Side-chain replacements in a nanobody against bacteriohemerythrin

The target was a bacterial protein, bacteriohemerythrin.

Target sequence: MLKHNLYIIWKSDNELGIPVVDEQHRAIISVINTLHYFTIHNMGKEVLESILITLKEYTKYHFMLEENVMEMEGYPDFDHHQKLHNQLAIKMKQISSKIKIEHDPGELLKFLRDWWLNHICVEDRKYAEFINNKTGGV

Starting nanobody, numbered sequentially along the chain: QVQLQESGGGLVQPGGSLRLSCAASGSTISGNTVGWYRQAPGKQREPVAISLLPGFTLYAEPVKGRFTISRDNAQNKVYLQMNSLKPEDTAVYYCWLLVLSAPPLSWGQGTQVTVSS

Co-folded model of the target and the binder:
């Protein structure tokens, strides 16, 4: 199990330049890091489930915002991006249904870190750059 | 360096109230997860209240409905309002802050709460 490697260090170059999106990204990373802390310290199971429910609900809210922004701005790869959002929802359901007995908590944390860092830094940056180029690249 | 300082603990009778305060310096609480832990004699440290996000708070079952966590981002402080206190709430209460820009989790020094007749 990769103990301290799973904590996500947020840096200014992770910011996309869209304030509401950046705020929600920081919120998502904070919830993931909280899950990491409680998992490493083997804290009570009752709070772990609540943290996961919060992450799921906030993710749904966040994806609605991003998809609205992409549609409003005419982002050409919107369909691909939406598929990525849907794939996370499916994977989260699969992981949630198997957490109780056989899944390593480290596997869930590694998945969340890898997925969210890649999604934010690679996939979300594509639509953010598209928007910036329409407005003169500021 | 992040520093946290708890205050507001003390001796109180069962059914009484206390308000704990945590002043943060070296980092902002805005945008970070904050919370309260407690440790009773002979027990492991346990979460009491967690403010994950604005509008998203979690409470341990024994304190639900009695304790309330809140923030003052302008003064960089976290509070824990404790009502209807019981002897089993006797513990050292610790503030904590999870900083996105640097590990590890930051802890305060703790403040003693004693609920006794």
């Amino acid at each position: 199990m990769l103990k301290h490697n799973l904590y996500i260090i947020w840096k200014s170059d992770n910011e996309l330049g869209i304030p509401v999106v950046d705020e929600q990204h920081r919120a998502i990373i904070s919830v993931i890091n909280t899950l990491h802390y409680f998992t490493i310290h083997n804290m009570g199971k009752e709070v772990l489930e609540s943290i996961l429910i919060t992450l799921k609900e906030y993710t749904k809210y966040h994806f609605m915002l991003e998809e609205n922004v992409m549609e409003m701005e005419g982002y050409p790869d919107f369909d691909h991006h939406q598929k990525l959002h849907n794939q996370l929802a499916i994977k989260m359901k699969q992981i949630s249904s198997k957490i109780k007995i056989e899944h390593d908590p480290g596997e869930l944390l590694k998945f969340l870190r890898d997925w969210w860092l890649n999604h934010i830094c690679v996939e979300d940056r594509k639509y953010a750059e598209f928007i910036n180029n329409k407005t003169g690249g500021v | 360096q992040v520093q946290l300082q708890e205050s507001g603990g003390g001796l109180v009778q069962p059914g009484g109230s206390l308000r704990l305060s945590c002043a943060a310096s070296g980092s902002t609480i805005s945008g970070n997860t904050v919370g309260w832990y407690r440790q009773a004699p002979g027990k492991q440290r346990e979460p009491v209240a967690i403010s994950l996000l604005p509008g998203f708070t979690l409470y341990a079952e024994p304190v639900k409905g009695r304790f309330t966590i809140s923030r003052d981002n302008a003064q960089n402080k976290v509070y824990l309002q404790m009502n209807s206190l019981k002897p089993e709430d006797t513990a050292v209460y610790y503030c904590w802050l999870l900083v996105l820009s640097a590990p590890p989790l930051s802890w305060g020094q703790g403040t003693q709460v004693t609920v006794s007749s």

All structures and binding outcomes here were computed, and none was measured by experiment.

The first variant carried Leu52His in the binder's CDR2, where the leucine had rested against target Thr34 and Thr54. Relative to the running best, still the starting design, predicted affinity was sharply lowered. No reliable binding pose emerged. A polar ring probably suited this spot less well than a hydrocarbon side chain.

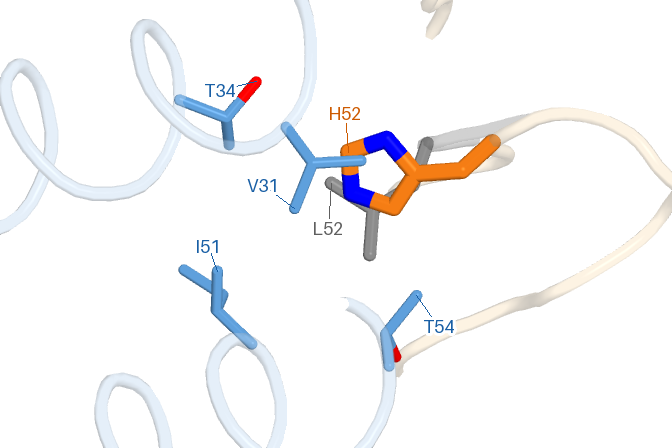
Leu52His near target Val31, Thr34, Ile51 and Thr54, with the old side chain gray, the new one orange and target residues blue. Here and below, any dashes link polar atoms that lie close in one sampled model; the discussion ignores those that don't recur across predictions.

Phe56Leu replaced a CDR2 ring that had lain against target Thr54 and Tyr58. It seemed to leave predicted affinity lower. The leucine reached both partners, but contacts with target Tyr7, Val31 and Tyr37 were lost elsewhere. In this setting, the smaller side chain may have let the binder settle less snugly.

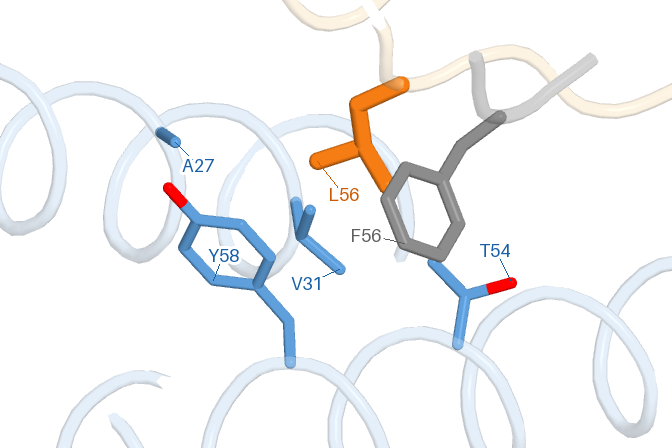
Phe56Leu with target Ala27, Val31, Thr54 and Tyr58.

Next came Thr33Trp with Pro103Thr. The CDR1 threonine had hydrogen-bonded to target Ser30 and Thr34, and the CDR3 proline had leaned on target Ile9. The bottom line was much poorer predicted binding. The complex could not be modelled with confidence. Tryptophan may have crowded the target helix, or losing proline may have loosened the loop.

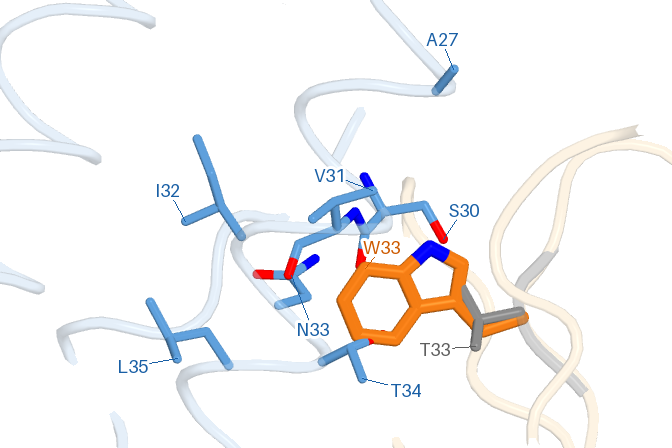
Thr33Trp, laid onto the earlier design's pose, beside target Ser30, Val31 and Thr34.

Leu52Gln was paired with Leu100Ser. Binder Leu52 had touched target Thr34 and Thr54. Leu100, in CDR3, had nestled among target Trp10, Arg26, Ile29 and Ser30, with a backbone-to-backbone hydrogen bond to Trp10. Against the running best, computed affinity fell steeply. There was no dependable pose. Both replacements put polar groups where leucines had been packed, so either could have been responsible.

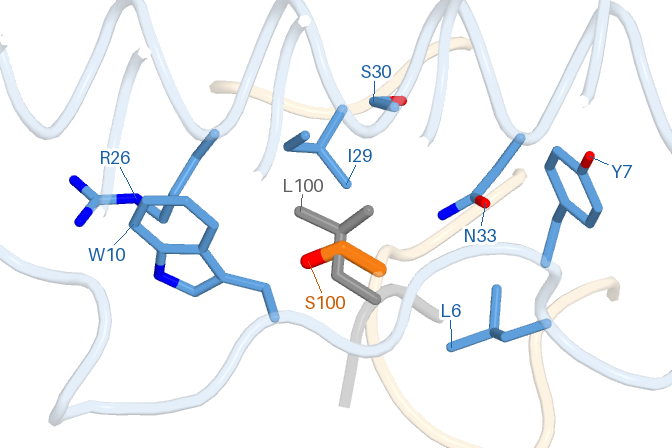
Leu100Ser with target Trp10, Arg26, Ile29 and Ser30.

Ala102Tyr and Pro103Thr altered neighbors in CDR3. The alanine had only grazed target Tyr7 and Ile9, while the proline had sat against Ile9. The pair appeared to leave predicted affinity far lower. The binder's placement became uncertain. Both variants lacking this proline had now fared badly, hinting that it helped shape the loop, though it was never replaced alone.

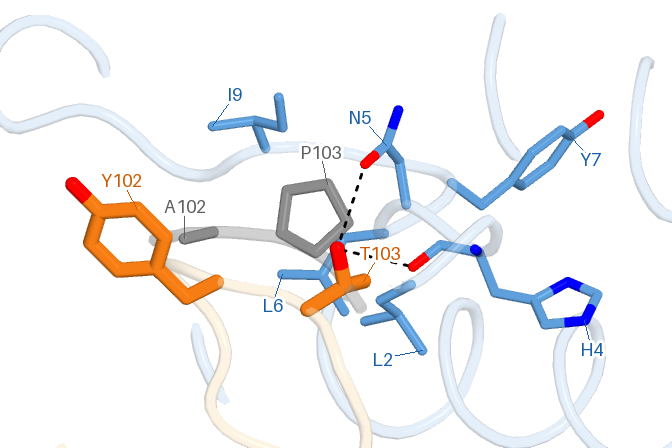
Ala102Tyr and Pro103Thr near target Leu6, Tyr7 and Ile9.

Leu98Tyr changed a CDR3 residue lodged against target Tyr7 and Asn33. The result was poorer predicted binding. With no trustworthy pose to inspect, one could only infer that the long, rigid ring fitted the space less well than leucine.

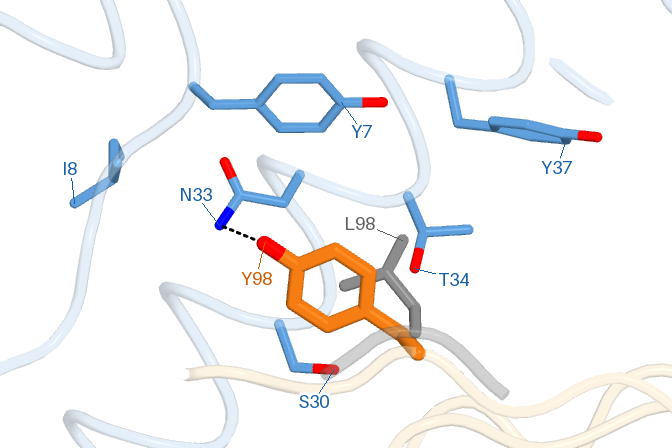
Leu98Tyr with target Tyr7, Ser30, Asn33 and Tyr37.

Ala102Lys revisited the binder alanine that skimmed target Tyr7 and Ile9. Relative to the running best, predicted affinity was neither raised nor lowered appreciably, and the starting design stayed. Lysine made the same faint contacts, suggesting that it could extend into solvent at the rim of the interface.

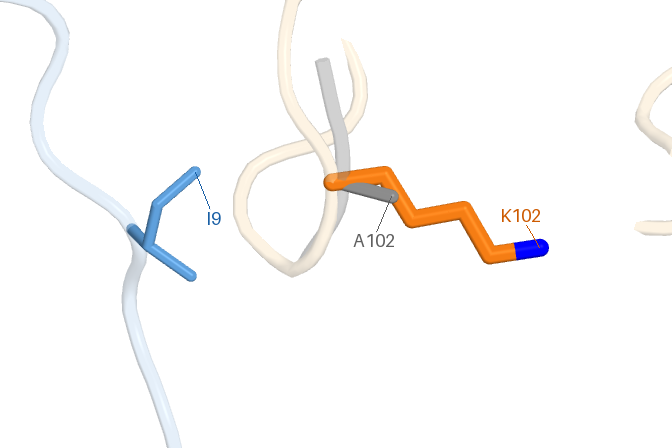
Ala102Lys beside target Ile9.

Leu58Val shortened a CDR2 side chain that had met target Ser50 and Ile51. It seemed to leave predicted affinity higher, and this variant became the running best. Valine lay against target Val47 and Ser50, while binder Leu52 gained contact with target Ile51. The shorter side chain perhaps let CDR2 seat more comfortably on this helix.

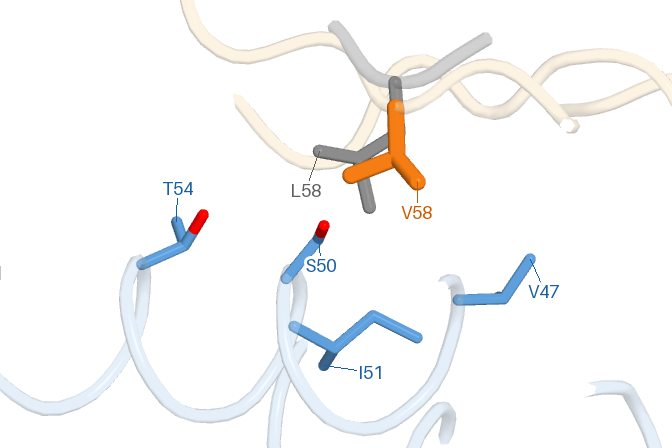
Leu58Val with target Val47, Ser50, Ile51 and Thr54.

Thr33Ile was then tried on the new running best, where the binder's threonine had hydrogen-bonded to target Ser30, including through its backbone. The bottom line was a large drop in predicted binding. Isoleucine touched target Ser30 and Val31 but made no hydrogen bonds. Binder Pro104 gained target Leu6, yet Leu98 and Val99 both lost their hold on target Tyr7. Because isoleucine branches like threonine, the missing hydroxyl and extra bulk were the likely causes.

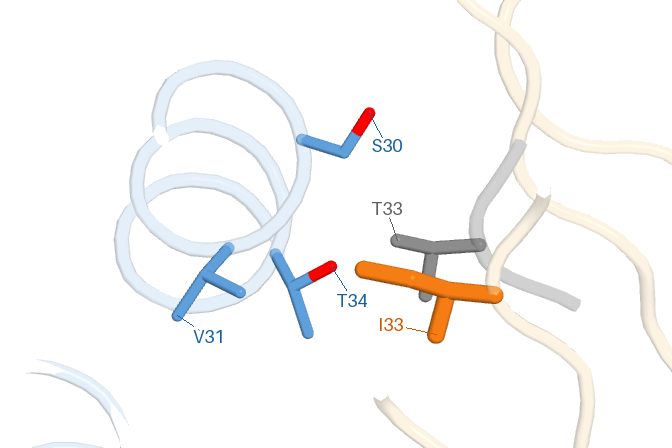
Thr33Ile with target Ser30, Val31 and Thr34.

Another variant combined Thr33Ile with Leu98Ile. The binder's threonine had bonded to target Ser30, and its leucine had contacted target Tyr7, Ser30 and Asn33. Compared with the running best, modelled affinity was greatly lowered. The pose shifted, with binder Ile33 against target Ser30 and Ile98 merely brushing target Leu6 and Thr34. The backbone hydrogen bonds from CDR3 to target Tyr7 and Trp10 disappeared. Thr33Ile had been very costly alone, so Leu98Ile's share was unclear.

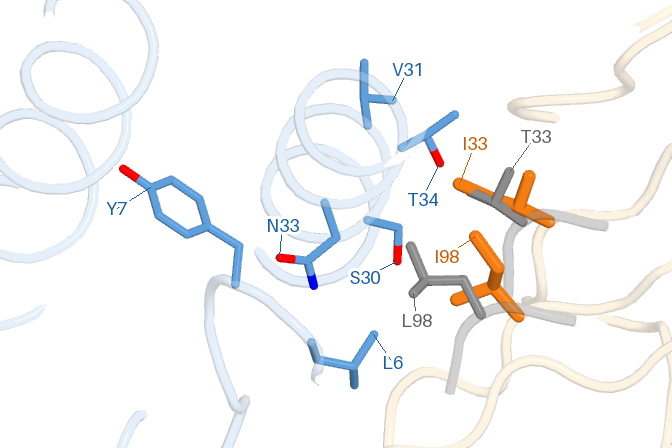
Thr33Ile and Leu98Ile with target Leu6, Tyr7, Ser30, Asn33 and Thr34.

Leu52Asp placed a charge where the binder's leucine had now settled against target Ile51 and Thr54. It appeared to leave predicted affinity much lower. No convincing pose was found. Burying a carboxylate without a compensating partner is expensive, and the result echoed those with histidine and glutamine here.

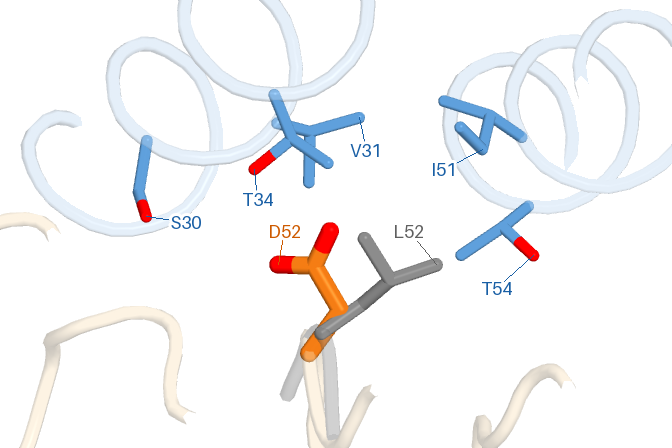
Leu52Asp with target Val31, Thr34, Ile51 and Thr54.

Thr33Leu again replaced the binder residue that hydrogen-bonded to target Ser30. The outcome was far poorer predicted binding. The model could not place the binder reliably. Like tryptophan and isoleucine, leucine was larger and lacked a hydroxyl, which suggested a tight, polar site.

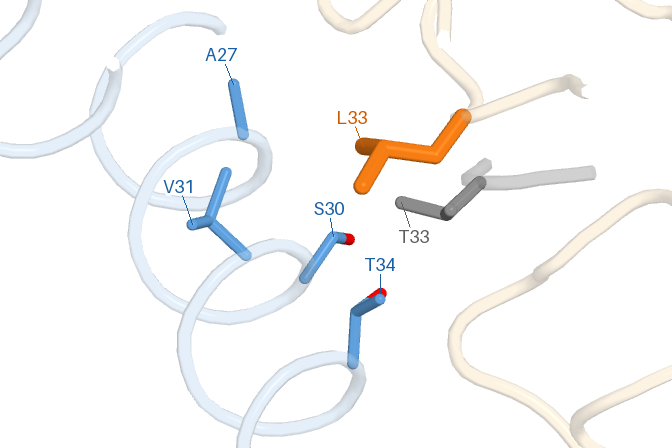
Thr33Leu with target Ala27, Ser30, Val31 and Thr34.

Consider Leu52Phe together with Phe56Leu. In the running best, binder Leu52 had touched target Ile51 and Thr54, and Phe56 had touched target Thr54. Predicted affinity was raised, and both replacements were carried forward. Phe52 spread across target Ser30, Val31, Thr34 and Ile51, while Leu56 met target Thr54 and Tyr58. Binder Thr33 and Val99 lost their backbone hydrogen bonds, and Leu53 left target Tyr58. Phe56Leu alone had been unfavorable in the starting design, so the larger ring at 52 may have filled the site better, perhaps with room made by the smaller residue at 56.

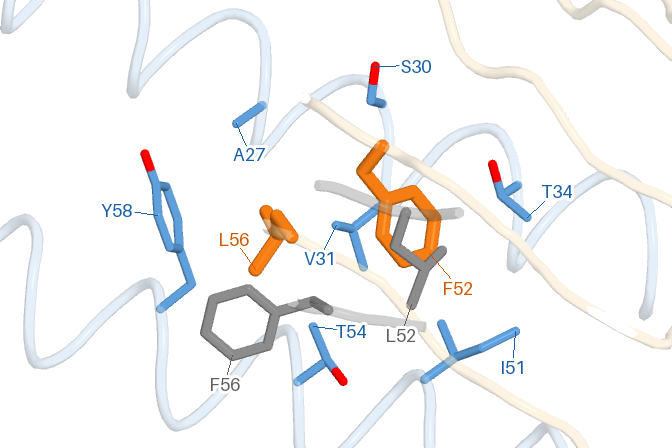
Leu52Phe and Phe56Leu with target Ser30, Val31, Thr34, Ile51, Thr54 and Tyr58.

Leu53Gly came with Leu105Asp. The CDR2 leucine had rested on target Ala27, and the CDR3 leucine on target Tyr37. The pair seemed to leave predicted affinity higher, giving a new running best. Gly53 scarcely reached target Ala27, but binder Leu56 gained target Ala27 and Val31, and binder Pro54 met target Glu23. Asp105 stayed against target Tyr37 and added a hydrogen bond to it. Closer seating of CDR2, the new bond, or both could have accounted for the gain.

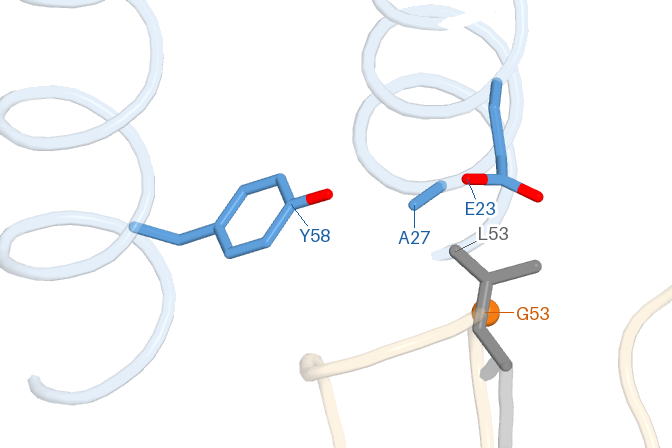
Leu53Gly with target Glu23, Ala27 and Tyr58.

Val99Ile and Ala102Glu both lay in CDR3. The valine's backbone had regained its hydrogen bond to target Tyr7 in the running best, while the alanine had no stable contact. The bottom line was predicted binding essentially unaffected, and neither replacement was kept. Glu102 lay against target Lys3 and His4, hydrogen-bonding to the histidine's side chain and backbone. Ile99 lost the bond to target Tyr7 and only grazed target Leu6. Gain and loss may have cancelled, or these exposed bonds may have been worth little.

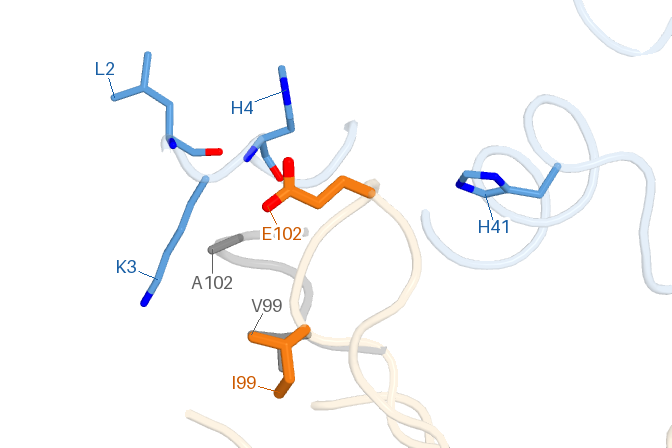
Val99Ile and Ala102Glu near target Lys3 and His4, with the old binder laid onto the new pose.

The best design overall carried Leu52Phe, Leu53Gly, Phe56Leu, Leu58Val and Leu105Asp. It had a confidently modelled interface and was predicted to bind far better than the start.

Final sequence: QVQLQESGGGLVQPGGSLRLSCAASGSTISGNTVGWYRQAPGKQREPVAISFGPGLTVYAEPVKGRFTISRDNAQNKVYLQMNSLKPEDTAVYYCWLLVLSAPPDSWGQGTQVTVSS

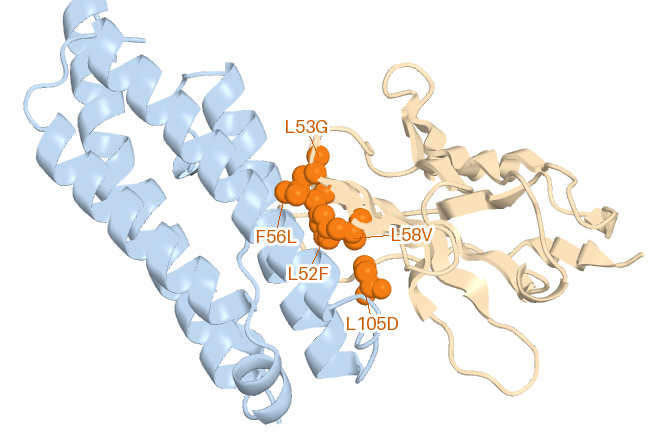
The final complex, with the target pale blue, the binder pale orange and side chains that differ from the start as orange spheres.

The predictions favored a well-fitted nonpolar CDR2 against the target helices bearing Ala27, Val31, Thr34, Ile51, Thr54 and Tyr58. That meant phenylalanine at binder position 52 paired with leucine at 56, and a compact valine at 58. Glycine at 53 was favored together with aspartate at 105, which hydrogen-bonded to target Tyr37. Polar or charged residues at binder position 52 were consistently disfavored.

The predictions also favored keeping binder Thr33 for its hydrogen bond to target Ser30, and avoiding larger hydrophobic residues there. In CDR3 they favored Leu98 over tyrosine beside target Tyr7 and Asn33. Binder Leu100 against target Trp10 and Pro103 against target Ile9 looked worth preserving, though each was changed only in combination, as did the loop's backbone bonds to target Tyr7 and Trp10. Binder position 102 tolerated either charge without clear benefit. Binder Tyr37, Ile50 and Trp96 covered the patch around target Tyr37 and Phe38 but were never varied.